Q: The target is a lysozyme from unclassified Caudoviricetes: MKSGMNSEGLEVSGLDYFKQRVSDAFRIEKGSIPTARAYGSRLGELVDRNVDEDFQMSVYERILEAFEEPENDLLDGKLKTVSISTEGNKTLISVRCVFNGQDVELKGLTYE

The starting nanobody, numbered sequentially along its chain, is: QVQLQESGGGLVQAGGSLRLSCAASEHTDSIIVMGWFRQAPGKEREFVAAIYSNGMLLYYADSVKGRFTISRDNAKRTQYLQMSSLKPEDTAVYYCAAIIRRGRVRDPDSYNYWGQGTQVTVSS

Predicted structure:
Amino acid sequence: MKSGMNSEGLEVSGLDYFKQRVSDAFRIEKGSIPTARAYGSRLGELVDRNVDEDFQMSVYERILEAFEEPENDLLDGKLKTVSISTEGNKTLISVRCVFNGQDVELKGLTYE
Amino acid sequence: QVQLQESGGGLVQAGGSLRLSCAASEHTDSIIVMGWFRQAPGKEREFVAAIYSNGMLLYYADSVKGRFTISRDNAKRTQYLQMSSLKPEDTAVYYCAAIIRRGRVRDPDSYNYWGQGTQVTVSS
């Protein structure tokens, strides 16, 4: 079973570690780590953009790219769906995947 | 040349559930997006949900998020709209639609083909 450390120095493993690996890969800008230039995602490129359907498609594409990148260490999970909805002027994004035969929902991307 | 056929509509009590189906005829490989719209009496047709042909990108209107789930049957190239926690305001004719060229999934003018519609009535 893969394991690592969280930001508080405590060991995490299994599903919690997988969720941490996804979160870290989404937050770190691809190319920003000199010794691991493929690690991370291009989600940061979207921070200041207008939230429209082109933006929503761009978010989906970058999530898929992050899951497919071997250096992100997410291949023990499988991306299943990306759900996009709007609430007023906010865009809400949910990611569902399968890890060890379990469905996992990763809520956390809200854009205005 | 794409034919869309809805089924599964009917009468249900508030809080209940229904599952709508939409089957596409030949040429389903040209379809990029399958969507659902609804039209209540005296209202304009409004977006409900959409799914890309790869089954991985899903869109929901605010009014149905968390209550409705759109999905595809990989074997049959049929999309489904699972409706739960139904409310009287969900009462409408529900239309299946398809995009074969790029367009805005929430804009009915982007949809090239439409089904005939199926009535959903939610009683209080």

A: The structures and binding outcomes here are all predictions, with no measurements behind them.

Q: Does making Tyr52→Asn, Leu57→Tyr and Tyr59→Gln in the binder sacrifice binding strength?

A: Yes, predicted strength falls sharply. In the starting design, these CDR2 residues cover a largely hydrophobic patch: Tyr52 lies against target Met57, Leu57 against target Met57, Tyr60, Val82 and Ile84, and Tyr59 against target Gln56 and Ile84. The mutant has no reliable pose, and no single substitution can be blamed.

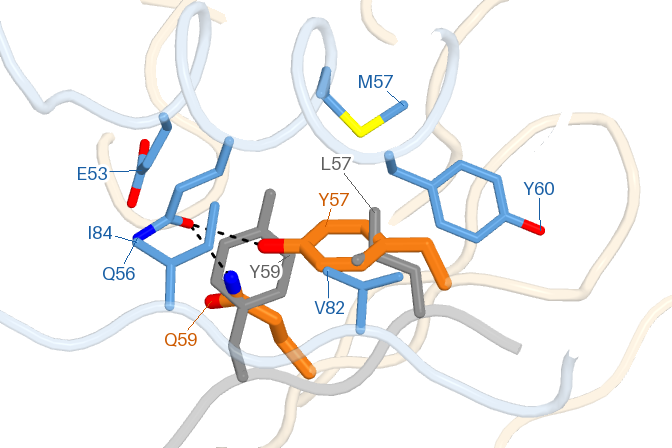
Leu57→Tyr and Tyr59→Gln, with old side chains gray, new ones orange and target residues, including Met57, Tyr60 and Ile84, blue. In every panel, a dashed line is a polar contact in that particular model; the discussion ignores those that don't recur across predictions.

Q: If we introduce Met56→Gln, should we expect the binder to improve?

A: No, expect a steep decline from the starting design. Met56 in CDR2 rests on target Tyr60 and Leu79, and its backbone hydrogen-bonds to that of target Val82. Glutamine is similar in length, but its polar amide probably suits these greasy neighbors poorly. No convincing complex emerges.

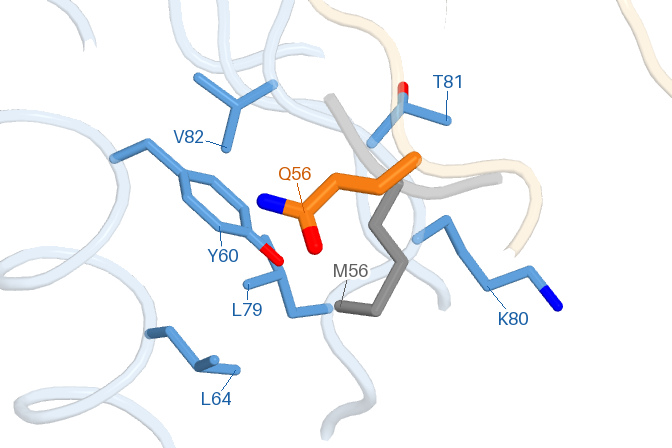
Met56→Gln, overlaid on the earlier pose, beside target Tyr60, Leu79 and Val82.

Q: Is it true that Leu57→Thr, Gly103→Leu and Arg106→Asn would leave binding unaffected?

A: No, predicted binding drops greatly, and the binder's placement becomes uncertain. Threonine offers less hydrophobic surface than Leu57. In CDR3, Gly103 only grazes target Glu53, whereas Arg106 forms a salt bridge and a backbone hydrogen bond with it and also hydrogen-bonds to target Gln56. Lost packing, lost charge or added bulk could each contribute.

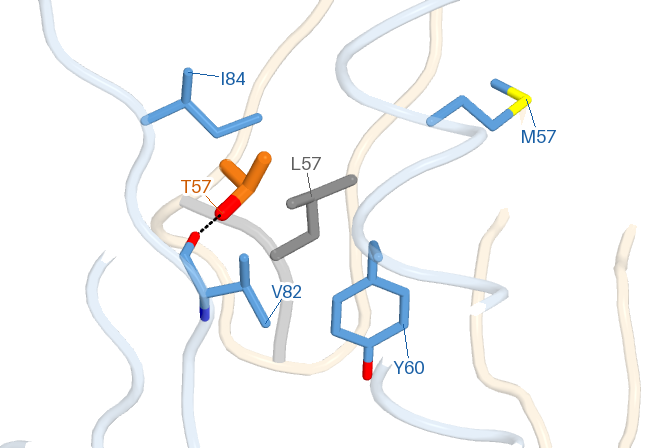
Leu57→Thr among target Met57, Tyr60, Val82 and Ile84.

Q: True or false: the mutant with Leu57→Met, Arg104→Ser and Arg106→Thr binds less tightly than the best design so far.

A: True, it is predicted to bind far less tightly, so the starting design stays. Methionine is hydrophobic but more flexible than leucine, and two positive charges disappear near target Glu53, which Arg104 only brushes. Without a dependable pose, the cause remains open.

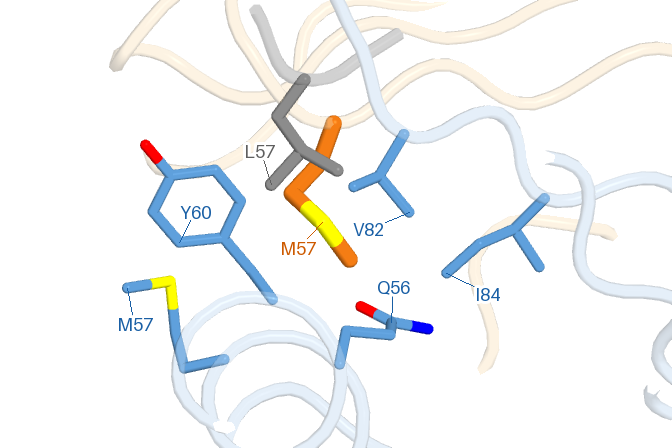
Leu57→Met among target Met57, Tyr60, Val82 and Ile84.

Q: Is binding better after Val33→Ala, or not?

A: It is predicted to be much worse than in the starting design, with no clear binding mode. Val33 in CDR1 has no steady contact with the target, so the contacts do not explain this.

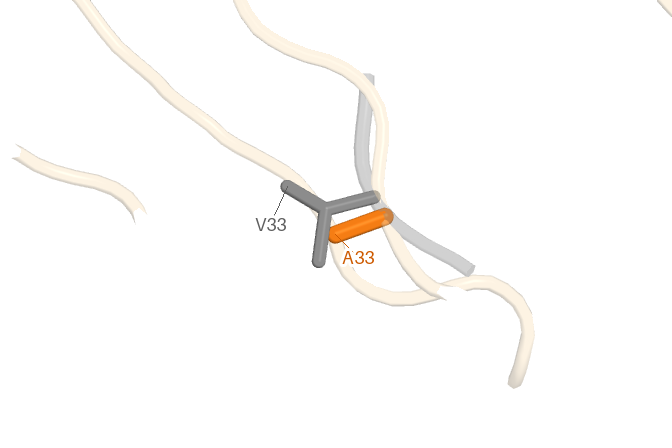
Val33→Ala, with no target residue close enough to draw.

Q: How would you describe the impact of Asn54→Asp on binding?

A: Positive, by prediction, and this becomes the best design so far. Either side chain at this CDR2 position hydrogen-bonds to target Tyr60. Aspartate keeps the shape, and its charged carboxylate may be a stronger acceptor for the tyrosine hydroxyl. The gain comes even though binder Arg106 loses its backbone hydrogen bond to target Glu53.

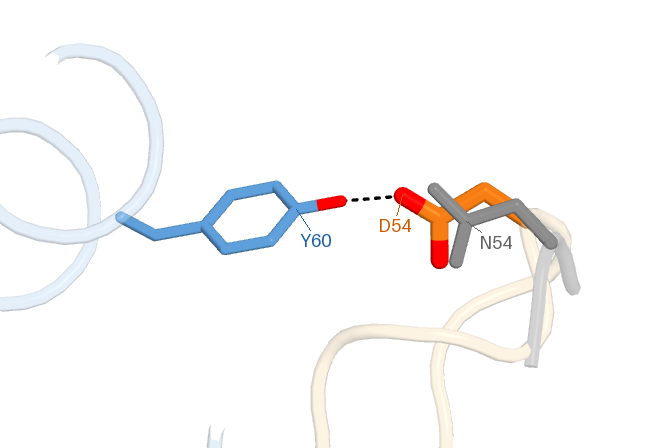
Asn54→Asp beside target Tyr60.

Q: With Asp54 in the binder, does Val33→Ala sacrifice binding strength?

A: No, predicted strength improves, and Ala33 is carried forward too. It still makes no steady target contact. Elsewhere, binder Lys65 now touches target Leu92, and binder Asp62 no longer sits close to the like charge of target Glu87. An indirect adjustment of the pose is plausible, and the effect evidently depends on the surrounding sequence.

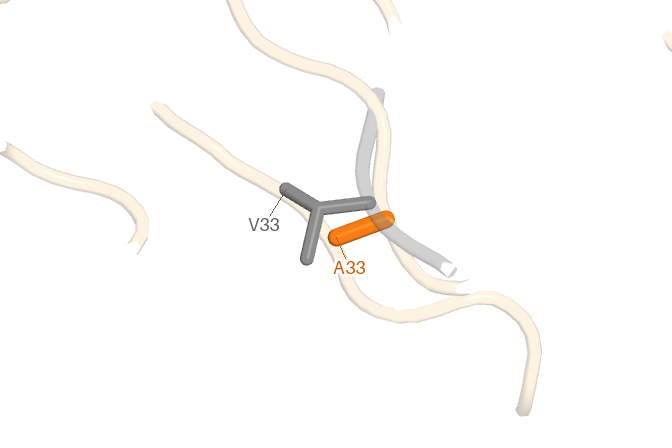
Val33→Ala, with no target residue within drawing range.

Q: If we introduce Tyr52→His, Leu57→Ile and Arg104→Ser, should we expect improvement?

A: No, expect a large decline, with no trustworthy pose. In the best design so far, Arg104 lies against target Glu53 and forms a salt bridge with the target's Asp54. Serine cannot keep that bridge, while histidine and isoleucine reshape the surface facing target Met57. Their effects cannot be separated.

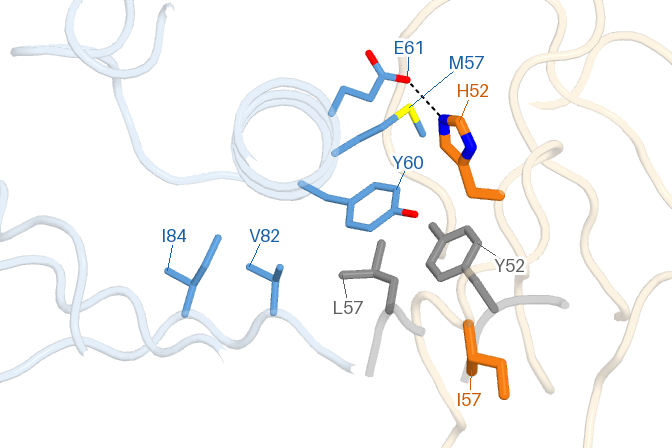
Leu57→Ile and Tyr52→His near target Met57, Tyr60, Val82 and Ile84.

Q: Is it true that Leu57→Ile, Tyr59→Phe and Arg106→Lys would leave binding unaffected?

A: No, modelled binding drops steeply, and no pose is convincing. Each substitution looks conservative, but isoleucine branches closer to the backbone, phenylalanine removes a hydroxyl from a residue touching target Glu53 and Ile84, and lysine may not reproduce Arg106's hydrogen bond to target Gln56. Any of these could matter.

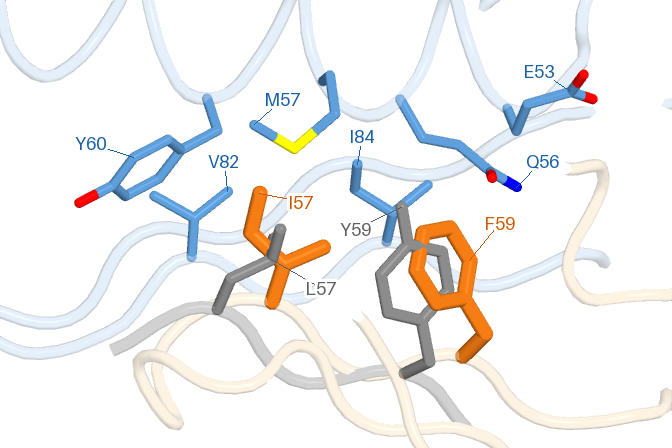
Leu57→Ile and Tyr59→Phe near target Glu53, Met57 and Ile84.

Q: True or false: the mutant with Tyr52→Ser, Tyr59→Asn and Arg106→Lys binds less tightly than the best design so far.

A: True, far less tightly in the prediction, which cannot place it reliably. Small polar groups replace the rings lying on target Met57 and Ile84. That probably costs packing, though the lysine may share responsibility.

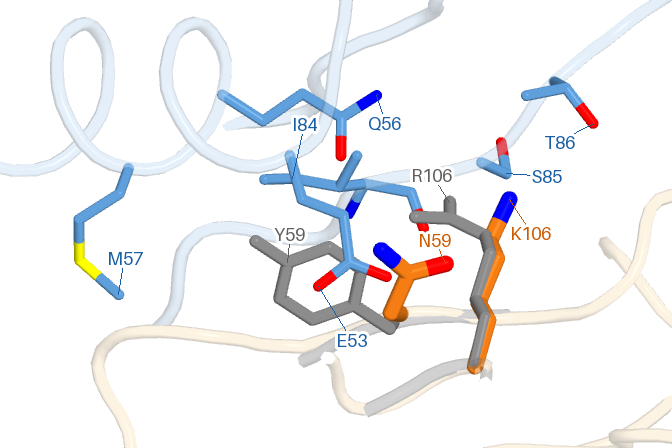
Tyr59→Asn and Arg106→Lys, overlaid on the earlier pose, near target Glu53, Gln56 and Ile84.

Q: Is binding better after Val105→Ile, or not?

A: No, computed binding is much worse. Val105 in CDR3 makes a backbone hydrogen bond to target Glu53, which isoleucine hardly touches, and binder Arg106 loses its hydrogen bond to target Gln56. The extra carbon may displace the loop. Binder Tyr59 gains contact with target Gln56 and binder Arg102 a salt bridge with target Asp54, apparently without compensating.

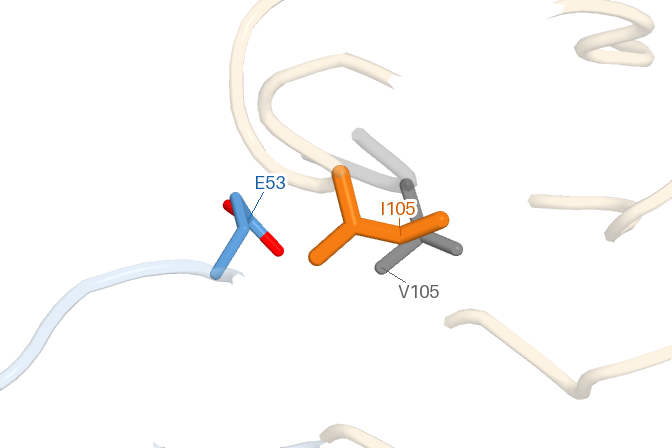
Val105→Ile beside target Glu53.

Q: How would you describe the impact of the binder substitutions Asp54→Gln, Arg104→Phe and Val105→Met?

A: Strongly negative, by prediction, leaving no credible pose. Together they alter the hydrogen-bond partner of target Tyr60, remove the charge paired with target Asp54, and enlarge the residue whose backbone holds target Glu53. None is isolated here.

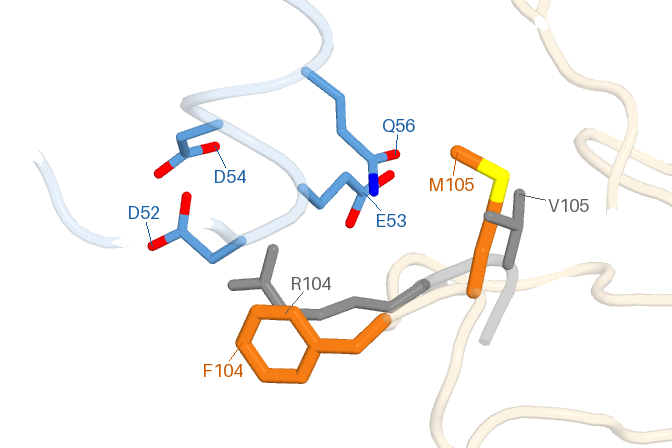
Arg104→Phe and Val105→Met near target Asp52, Glu53, Asp54 and Gln56.

Q: Does Leu57→Val sacrifice binding strength?

A: Yes, a great deal of predicted strength is lost, along with any clear pose. This mutant isolates binder position 57. Valine is hydrophobic too, but shorter and branched nearer the backbone, so it probably cannot fill the space among target Met57, Tyr60, Val82 and Ile84 as leucine does.

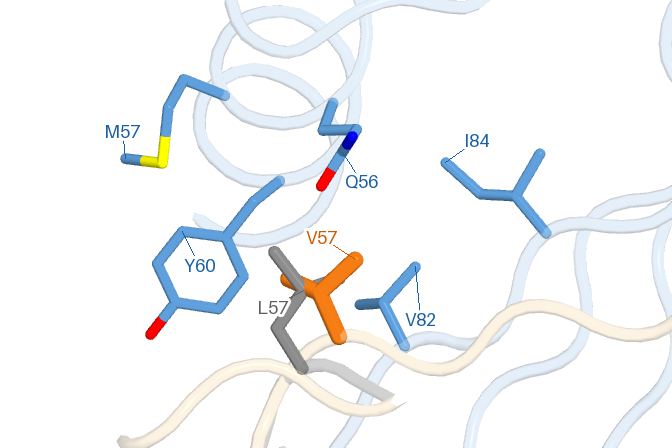
Leu57→Val among target Met57, Tyr60, Val82 and Ile84.

Q: If we introduce Tyr52→Asn, Met56→Lys and Arg104→Ser, should we expect the binder to improve?

A: No, expect a severe decline. The mutant gives up the ring on target Met57 and the salt bridge to target Asp54, and puts a charge where methionine meets target Tyr60 and Leu79. All are plausible costs, but its placement is too uncertain to tell.

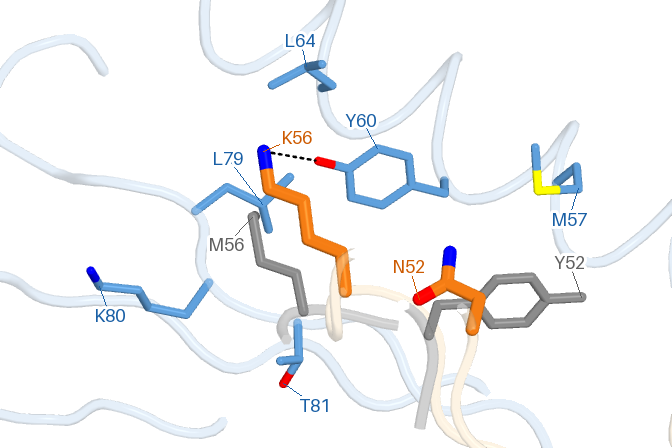
Met56→Lys and Tyr52→Asn near target Met57, Tyr60 and Leu79.

Q: Is it true that Tyr59→Thr would leave binding unaffected?

A: No, predicted binding falls far below that of the best design so far, and no dependable complex emerges. Tyr59 spans target Glu53 on a helix and Ile84 on a strand. Threonine is probably too short to bridge them.

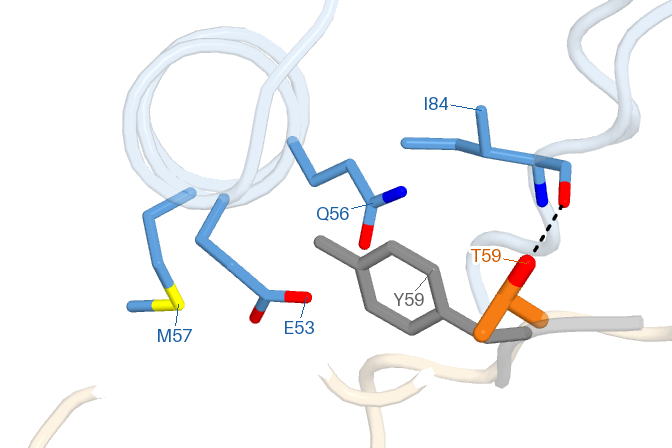
Tyr59→Thr near target Glu53, Gln56 and Ile84.

Q: True or false: the Tyr59→Glu mutant binds less tightly than the best design so far.

A: True, by a wide predicted margin. Glutamate touches target Gln56 and Ile84, but target Glu53 loses its packing with binder Arg104 and its hydrogen bond to the binder's Val105 backbone. Binder Lys65 also leaves target Leu92, while binder Arg102 gains a salt bridge with target Asp54. Charge repulsion from target Glu53 may compound the loss of the ring.

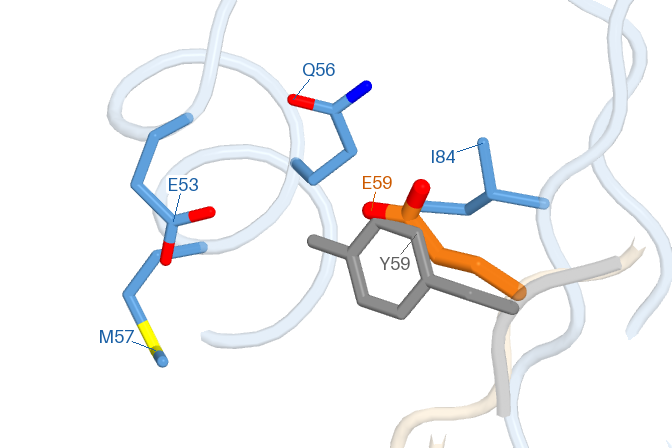
Tyr59→Glu near target Glu53, Gln56 and Ile84.

Q: Is binding better after Asp54→Leu in the binder, or not?

A: No, it is predicted to be far worse, with no settled pose. Leucine's side chain cannot hydrogen-bond to target Tyr60, which suggests that this position needs a polar partner for the tyrosine.

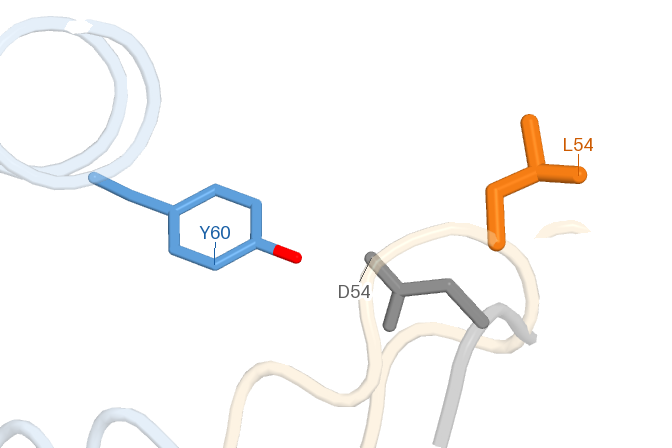
Binder Asp54→Leu, overlaid on the earlier pose, beside target Tyr60.

Q: How would you describe the impact of Tyr52→Trp, Arg104→Ser and Arg106→Tyr on binding?

A: Positive, according to the prediction, and all three are carried forward. Trp52 keeps the contact with target Met57 using a larger ring system. Ser104 trades arginine's packing and salt bridge for a hydrogen bond to target Glu53. Tyr106 retains the hydrogen bond to target Gln56 and also lies against both Glu53 and Gln56. Binder Met56 loses contact with target Tyr60. Added aromatic packing may help, but the credit belongs to the combination, and Ser104 also appears in mutants that fare badly.

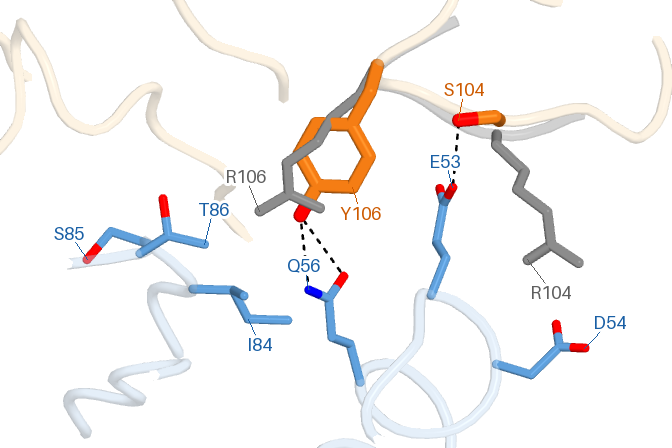
Arg106→Tyr and Arg104→Ser near target Glu53, Asp54 and Gln56.

Q: Does Leu58→Asn sacrifice binding strength?

A: Yes, predicted strength falls heavily against the new best design, and the pose becomes unreliable. Leu58 in CDR2 lies over target Thr81 and Ser83 while its backbone pairs with target Val82 and Ile84. Asparagine is more polar and less inclined to form a strand, so it may undermine both the packing and the pairing.

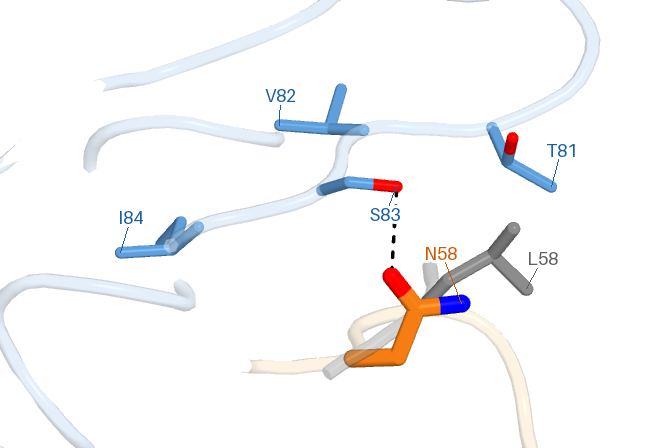
Leu58→Asn beside target Thr81, Val82, Ser83 and Ile84.

Q: Which design is best overall?

A: The one carrying Val33→Ala, Tyr52→Trp, Asn54→Asp, Arg104→Ser and Arg106→Tyr. It is predicted to bind far better than the start, with a confidently modelled interface. Its sequence is: QVQLQESGGGLVQAGGSLRLSCAASEHTDSIIAMGWFRQAPGKEREFVAAIWSDGMLLYYADSVKGRFTISRDNAKRTQYLQMSSLKPEDTAVYYCAAIIRRGSVYDPDSYNYWGQGTQVTVSS

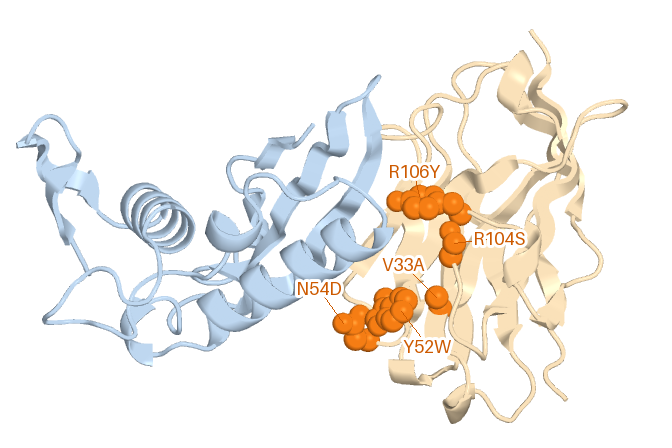
The whole final complex, with the target pale blue, the binder pale orange and side chains that differ from the start as orange spheres.

Q: What does this target want from a binder?

A: The predictions favor a binder that pairs with the target's strand, through the backbones of binder Met56, Leu58 and Tyr60 and target Val82 and Ile84. Around that pairing they favor well-fitted hydrophobic side chains: Met56 on target Leu79, Leu58 over target Thr81 and Ser83, and Leu57 between the target's helix and strand. Aromatic rings suit binder position 52, on target Met57, and position 59, on target Ile84. Binder position 54 does best with aspartate, a short hydrogen-bond acceptor for target Tyr60. The binder's framework residues Asp62 and Lys65 extend the contact along target Ser85 to Glu87.

In CDR3, the predictions favor Val105 flanked by Ser104 and Tyr106, which together hydrogen-bond to target Glu53 and Gln56. The support for Ser104, Tyr106 and Trp52 applies only to the set, and Ala33 helps only once the binder has Asp54.

They argue against polar replacements at binder positions 56 and 58, a shorter side chain at 57, a small or acidic one at 59, a greasy one at 54 and extra bulk at 105. At positions 57 and 105, a difference of one carbon is enough for a large predicted loss.